A valine in a loop between helices stood out at this site on FliS, the flagellar export chaperone of Chromobacterium. The starting nanobody wrapped framework and CDR3 side chains around it, while its loops reached across the neighbouring, largely hydrophobic helices. All the structures and effects on binding described here came from computational prediction, and none was measured in a laboratory.

Target sequence: MEYAAVDNYTRAHVDMRLVGASPVELVLLLTDGLLEELCRVKSHILHQRLAEKEKSVDKCLRILHGLSASLDLERQDSLAHEMDKLYMHCAWKLNDASARLVVEPLDEVIKLTSDIREGWQNAFDENR

Starting nanobody: QVQLQESGGGLVQAGGSLRLSCAASGRTEHILIMAWFRQTPGKEREFVAAIVLILERTLYADSVKGRLTISRGNAKNTVSLQMNVLKPDDTAVYYCAAVELGRGIAKNYWGQGTQVTVSS

Modelled complex:
Amino acid sequence: MEYAAVDNYTRAHVDMRLVGASPVELVLLLTDGLLEELCRVKSHILHQRLAEKEKSVDKCLRILHGLSASLDLERQDSLAHEMDKLYMHCAWKLNDASARLVVEPLDEVIKLTSDIREGWQNAFDENR
Amino acid sequence: QVQLQESGGGLVQAGGSLRLSCAASGRTEHILIMAWFRQTPGKEREFVAAIVLILERTLYADSVKGRLTISRGNAKNTVSLQMNVLKPDDTAVYYCAAVELGRGIAKNYWGQGTQVTVSS
């Protein structure tokens, strides 16, 4: 499955099927938003825009909280707990990067978030 | 567990403006999206506008772009629909919707609707 086809499908869902979207589609929406905001944090650190950096970090942390809250920790297998650990790790690394004003831990969070996105996308494609 | 209450509907002359509001109450912690739909008698419910709350990302139906604007309201978990340059074709019942994502479940909630009537 190619990114171009997935992108068109995703945009059509947002425009026409936002109400009624599956849990995975909503998780993908949040994960894409997280990636965008992580890139903004990186830009703010590199350009020393500290007030903007704080706002973007807060938004990232709120999105990560939403992703963690979306998991079914009671009914599902151990995958949900492993995903929760990954989100907590992302939050920890993000805070570390922000406190130290360095981009290396942030690049790791961006990479991990991209991998998580790919995993959710593959799960969505397999269930279509 | 989420209740939606629309307000602000009414009668307005063509070219006029109205502002609709929708307030969410109850267990609102997991509301991800709030949206407006509309329905005329004999037709299916039509998407109008949505906002992904935490992302502040807005989406509009092509038929309303440039005239209708969705935004967050002043109160927590409130959204508004500013409706400008209204046409008789905008006459409909306007419904607020919310999309919740939590604990592996996506749920949709609907308000009771508010009537908007645009006279020629």

Residues are numbered sequentially along each chain, without an antibody numbering scheme. Each design was compared with the parent sequence, meaning the best one up to that point.

## Design 1: position 52

The first edit put isoleucine in place of Val52, a CDR2 residue that packed against the target's Leu29. Predicted affinity improved, and this became the parent sequence. Isoleucine kept the contact, although the binder's Leu55 lost its own with Leu29. The extra carbon probably filled this greasy spot better while preserving valine's branched shape.

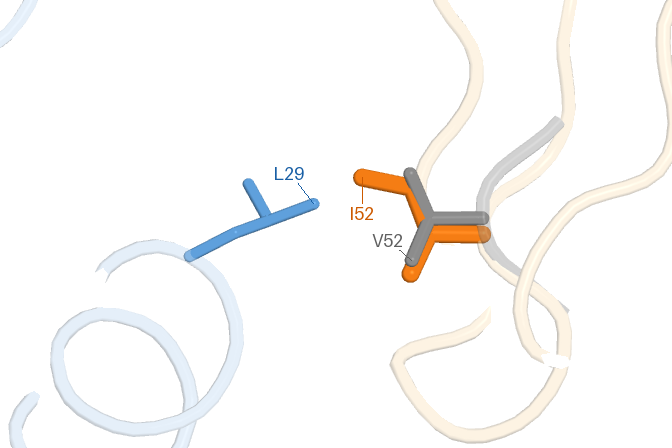
Isoleucine in place of Val52 beside target Leu29, with the old side chain gray, the new one orange and target residues blue. The close-ups each come from a single predicted structure, whose polar contacts are dashed; the text counts only contacts that most of the models share.

## Design 2: positions 101 and 103

CDR3 received phenylalanine in place of Leu101 and glycine in place of Arg103. The leucine had touched target Pro23, Leu26 and Ser70; the arginine had made a backbone hydrogen bond with target Ala69 and a salt bridge with Glu74. The modelled complex was likely tighter, and both edits were carried forward.

Phe101 kept leucine's partners and also reached target Val27 and Leu30, while Gly103 retained the backbone bond without the salt bridge. Fuller coverage of the hydrophobic helix was a plausible cause, but the two edits were not separated.

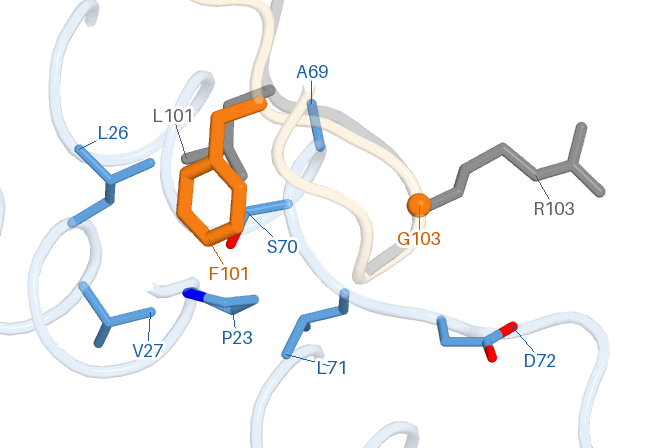
Phenylalanine in place of Leu101 and glycine in place of Arg103, near target Pro23, Leu26, Val27, Ala69 and Ser70.

## Design 3: position 108

Histidine went in place of Asn108, which rested on target Val19 from CDR3. This left a weaker predicted binder. Histidine added packing on target Gly20 and hydrogen bonds to the backbone of Gly20 and Ala21, but the binder's Val99 lost Val19. The ring may have gained its polar contacts at the expense of more useful hydrophobic packing.

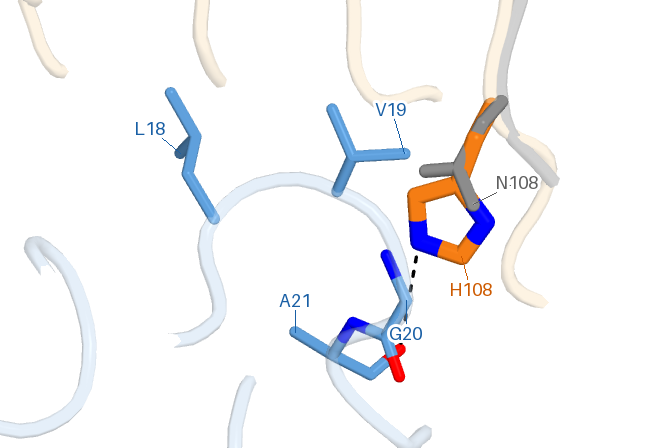
Histidine in place of Asn108, beside target Leu18 through Ala21.

## Design 4: position 57

This design had leucine in place of Arg57, a CDR2 residue with no steady target contact. Predicted affinity went down. Leucine packed on target Tyr9, so the contacts did not explain the loss. Arginine may have contributed through its charge or by supporting the loop.

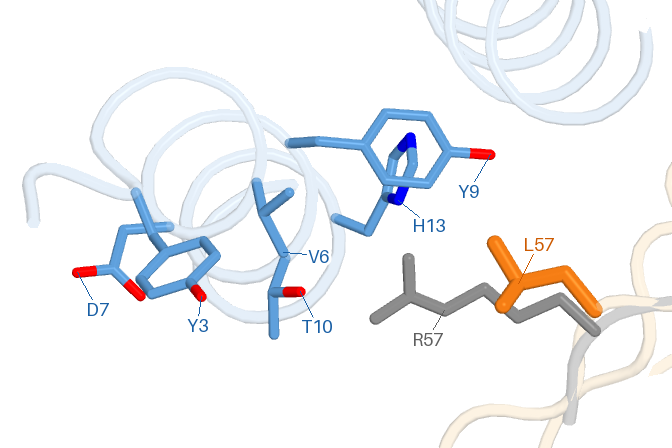
Leucine in place of Arg57, near target Asp7, Tyr9 and Thr10.

## Design 5: position 30

In CDR1, tyrosine went in place of His30, which only grazed target Ala69. The modelled association seemed to hold, and the parent sequence stayed. Tyrosine sat more fully on Ala69, but a lone methyl group presumably offered the larger ring little to bury.

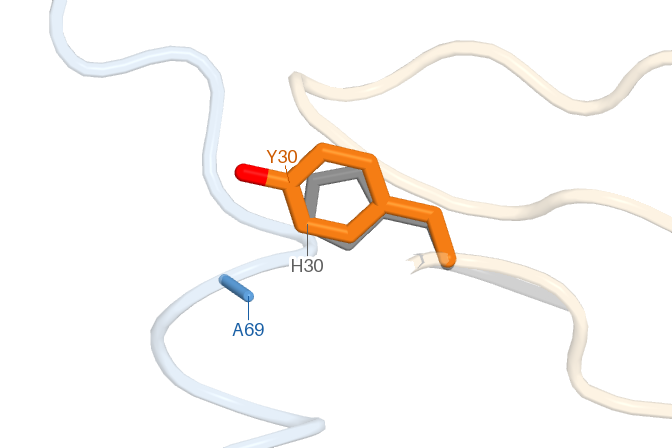
Tyrosine in place of His30, beside target Ala69.

## Design 6: positions 31 and 103

Leucine in place of Ile31 came with lysine in place of Gly103. Ile31, in CDR1, had no regular partner on the target, and Gly103 bonded to the backbone of target Ala69. Predicted affinity was maintained, and neither edit was kept. Leu31 found no partner either, and Lys103 preserved the bond, as suited an interaction made through the main chain.

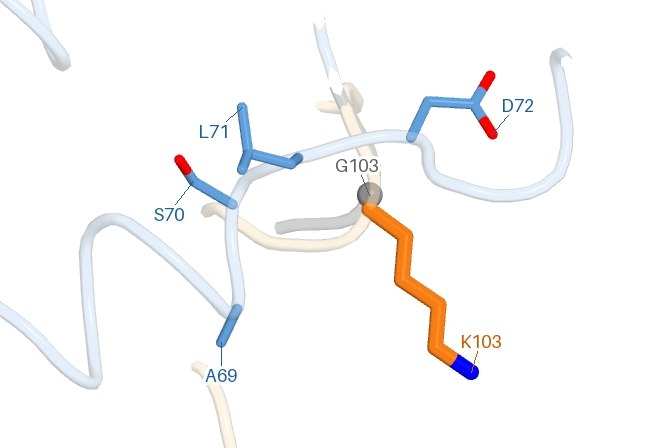
Lysine in place of Gly103, beside target Ala69 through Asp72.

## Design 7: position 59

Glycine in place of Leu59 removed a CDR2 side chain that lay against target Thr10, Val14 and Leu18. The predicted complex was likely no different in strength, so leucine stayed. Glycine only brushed Val14, and the salt bridge from binder Glu56 to target Arg62 disappeared. However, binder Ile52 and Arg57 picked up Val14, and Phe47 reached target Met16, which may have compensated.

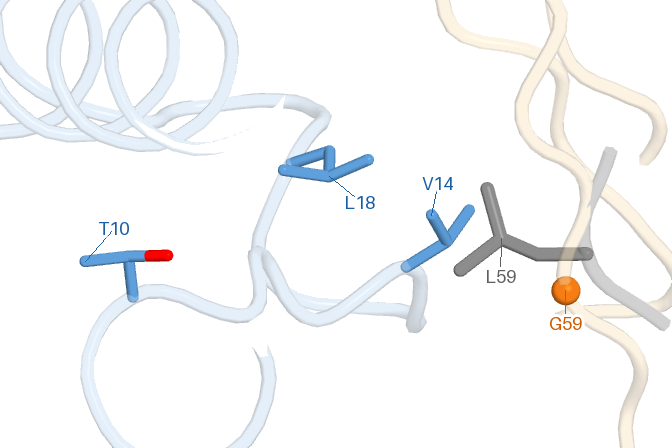
Glycine in place of Leu59, near target Thr10, Val14 and Leu18.

## Design 8: positions 57 and 103

Here leucine in place of Arg57 was paired with arginine in place of Gly103. Of the old residues, only the glycine held the target steadily, through the backbone of Ala69. The pair left the nanobody a weaker binder in the prediction. Arg103 kept that bond without regaining its earlier salt bridge, and Leu57 again met target Tyr9. Leu57 had been unfavourable alone and could have accounted for the decline.

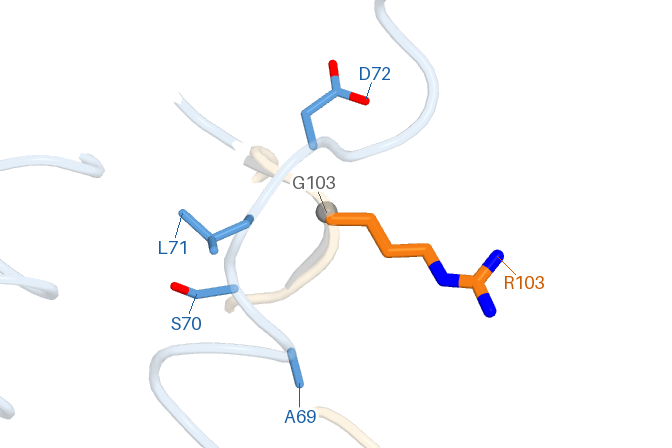
Arginine in place of Gly103, beside target Ala69 through Asp72.

## Design 9: position 101

Asparagine went in place of Phe101, whose ring covered target Pro23, Leu26, Val27, Leu30 and Ser70. Predicted affinity fell sharply. The binder could not be placed with confidence, so no new contacts could be read. A short polar amide was probably a poor substitute on so hydrophobic a patch.

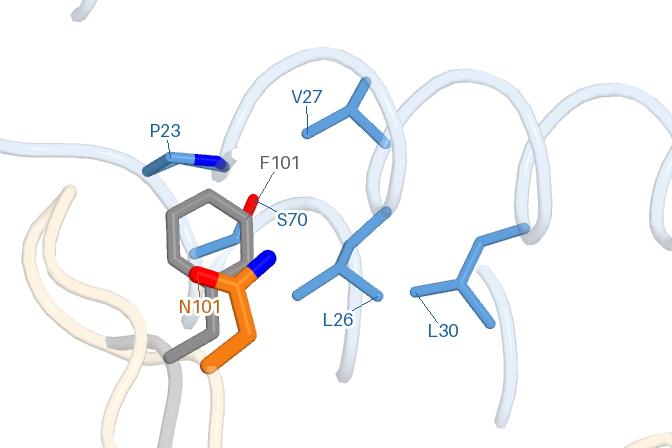
Asparagine in place of Phe101, with target Pro23, Leu26, Val27, Leu30 and Ser70.

## Design 10: positions 103 and 105

Lysine in place of Gly103 was combined with leucine in place of Ile105. The glycine bonded to target Ala69, while the isoleucine, also in CDR3, made no lasting target contact. The modelled association seemed to deteriorate severely, and no reliable binding arrangement emerged. Because Lys103 had been tolerated in design 6, suspicion fell on Leu105. Isoleucine's branching may have helped shape CDR3, though that edit was never tested alone.

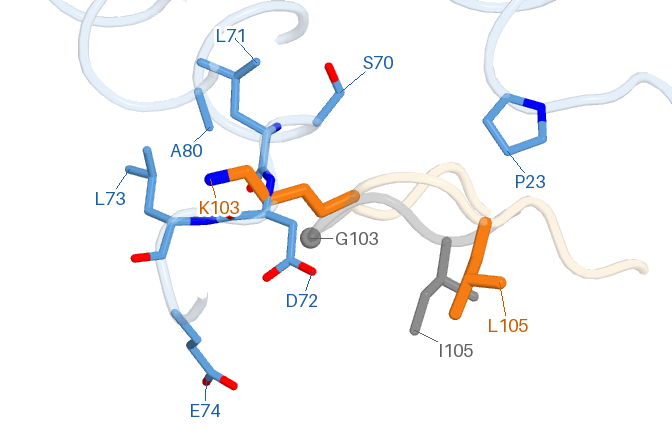
Lysine in place of Gly103 and leucine in place of Ile105, laid onto the parent's pose near target Pro23 and Ser70 through Glu74.

## Design 11: positions 30 and 57

This design joined tyrosine in place of His30 with leucine in place of Arg57. The histidine had lightly touched target Ala69, and the arginine had no stable partner. Predicted affinity worsened. Tyr30 packed on Ala69 as before, while Leu57 this time made no steady contact. The result matched the single edits, with tyrosine neutral and leucine costly.

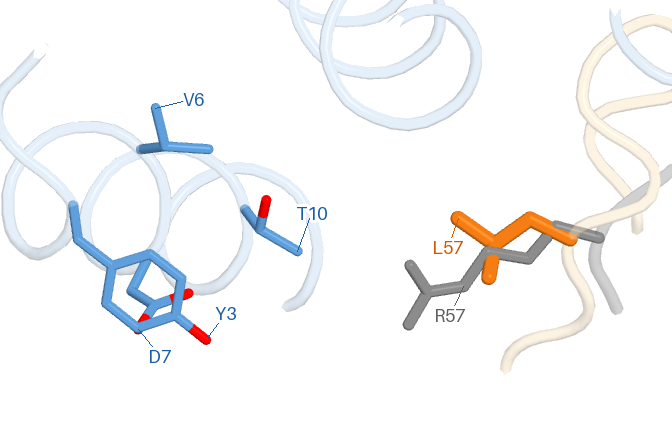
Leucine in place of Arg57, near target Tyr3, Val6, Asp7 and Thr10.

## Design 12: position 99

Leucine went in place of Val99, the CDR3 residue packed against target Val19. The computed complex was likely much looser. Leucine left Val19 for target Leu18 and Leu26, and the binder's framework Phe37 also picked up Leu18. The chemistry was still hydrophobic, so shape was the probable problem: a longer side chain seemed to disturb the fit around Val19.

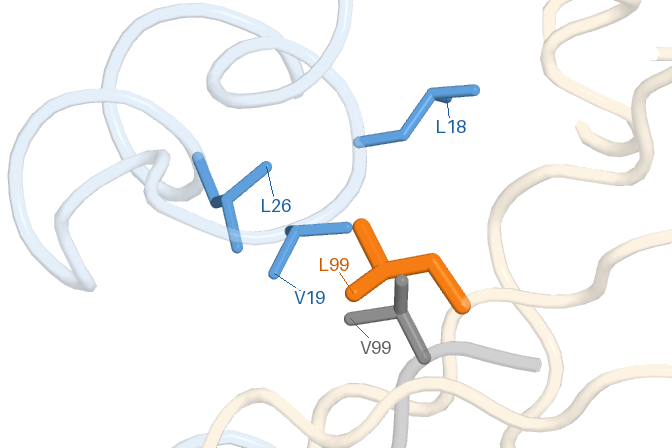
Leucine in place of Val99, among target Leu18, Val19 and Leu26.

## Design 13: position 101

Tyrosine in place of Phe101 added a hydroxyl to the ring lying on target Pro23, Leu26, Val27, Leu30 and Ser70. That made a weaker predicted binder. Tyrosine hydrogen-bonded to the backbone of Pro23 and retained most of the packing, but lost Leu30. The new bond apparently did not repay that loss and the cost of taking a hydroxyl out of water.

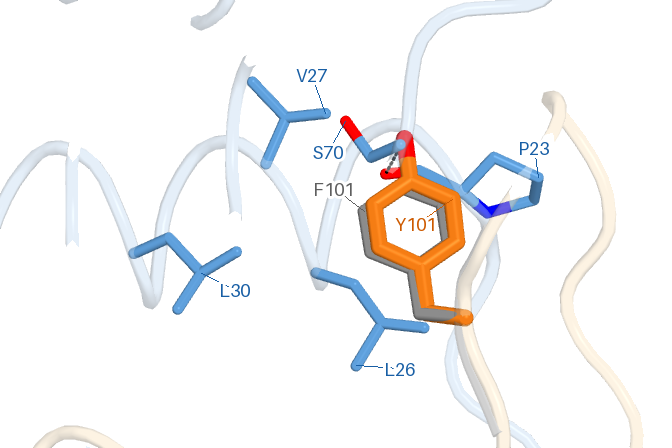
Tyrosine in place of Phe101, with target Pro23, Leu26, Val27, Leu30 and Ser70.

## Design 14: position 101

Next came glutamine in place of Phe101, on the same target patch running from Pro23 to Leu30, with Ser70 alongside. Predicted affinity dropped steeply, and the position of the binder became uncertain. Glutamine's extra length over asparagine brought no rescue, suggesting that the patch called for nonpolar bulk.

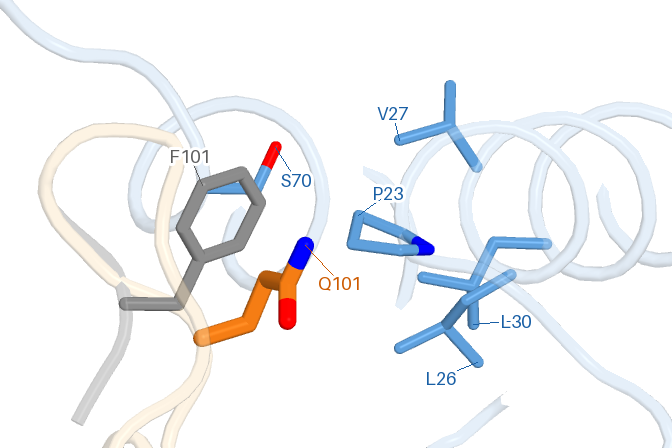
Glutamine in place of Phe101, with target Pro23, Leu26, Val27, Leu30 and Ser70.

## Design 15: positions 57 and 103

Isoleucine in place of Arg57 accompanied glutamine in place of Gly103. The arginine had no consistent target contact, and the glycine made its backbone bond to target Ala69. The association seemed to deteriorate greatly in the model. Ile57 found no partner and Gln103 kept the bond, so the contacts offered no explanation, and neither edit could be singled out.

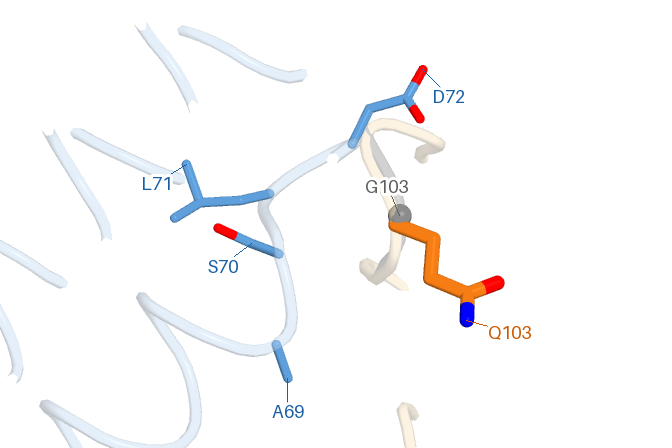
Glutamine in place of Gly103, beside target Ala69 through Asp72.

## Design 16: positions 50 and 57

CDR2 took threonine in place of Ala50 and leucine in place of Arg57. The alanine just reached target Leu18, while the arginine held nothing steadily. Predicted affinity declined. Thr50 packed on Leu18 and Leu57 on target Tyr9, yet the added packing did not offset what was probably the familiar cost of Leu57.

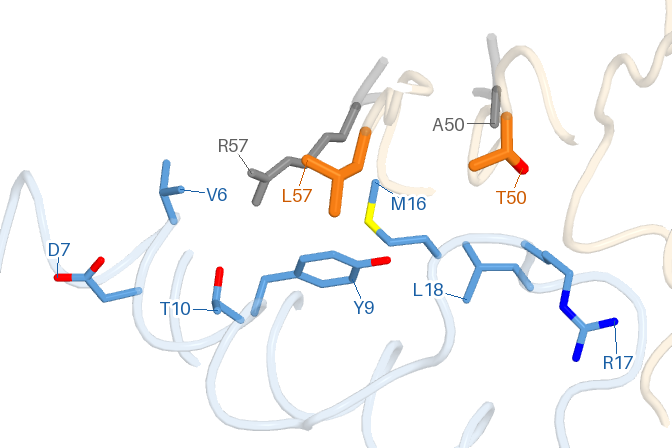
Threonine in place of Ala50 and leucine in place of Arg57, near target Tyr9, Thr10 and Leu18.

## Design 17: positions 106 and 108

CDR3 received leucine in place of Ala106 and aspartate in place of Asn108, residues that touched target Pro23 and Val19, respectively. The predicted complex was likely far looser.

The binder shifted, with Leu106 on target Pro23 and Leu26, and Asp108 on Leu18. Binder Phe37 lost Val19, Leu55 lost target Gly33, and Glu56 lost its salt bridge to Arg62. Extra bulk at 106, a charge beside the hydrophobic loop, or both could have displaced it.

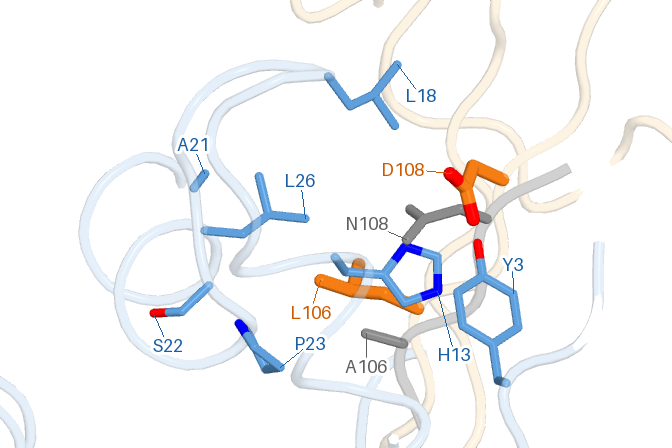
Leucine in place of Ala106 and aspartate in place of Asn108, near target Leu18, Pro23 and Leu26.

## Design 18: positions 52 and 99

Valine in place of Ile52 came with leucine in place of Val99. In the parent sequence, Ile52 touched target Leu18 and Leu29, and Val99 touched Val19. The edits left a much weaker predicted binder, with no trustworthy placement on the target. This agreed with designs 1 and 12, which had favoured isoleucine at 52 and valine at 99.

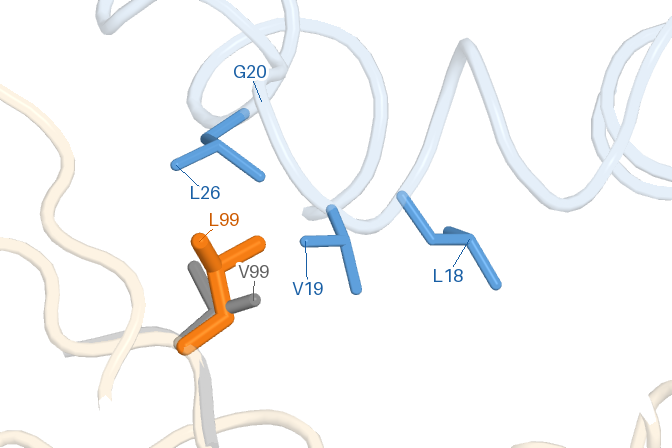
Leucine in place of Val99, laid onto the parent's pose near target Leu18, Val19, Gly20 and Leu26.

## What the target wanted

The best sequence overall was design 2, carrying Ile52, Phe101 and Gly103. It was predicted to bind far better than the starting nanobody, with a confidently modelled interface.

Final nanobody: QVQLQESGGGLVQAGGSLRLSCAASGRTEHILIMAWFRQTPGKEREFVAAIILILERTLYADSVKGRLTISRGNAKNTVSLQMNVLKPDDTAVYYCAAVEFGGGIAKNYWGQGTQVTVSS

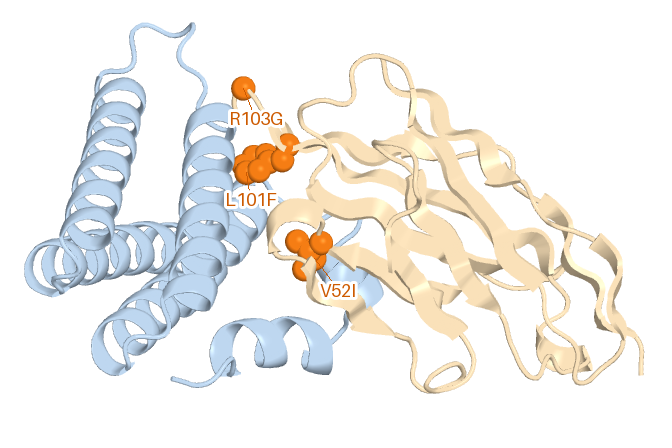
The whole final complex, with the target pale blue, the binder pale orange and side chains that differ from the start as orange spheres.

The predictions favoured closely fitted hydrophobic side chains. Binder position 101 did best with phenylalanine across target Pro23, Leu26, Val27 and Leu30. Target Val19 was best served by compact Val99 and Asn108, alongside framework Phe37 and Trp110. In CDR2, isoleucine suited position 52, against target Leu18 and Leu29.

Binder Leu32, Ile33, Ile54 and Leu55 extended the packing, and Glu56 paired with target Lys59 and Arg62, although none of these was varied. Gly103 and Gly104 held target Ala69 and Ser70 through backbone bonds. Positions 30, 31 and 59 tolerated the changes tried, without predicted gain.

The predictions argued against polar groups at 101, larger side chains at 99 or 108, and hydrophobic replacements for Arg57. On evidence from paired edits only, they also favoured leaving Ile105 and Ala106 alone and keeping a negative charge away from 108. Extra hydrogen bonds did not help predicted binding where they came at the cost of hydrophobic packing.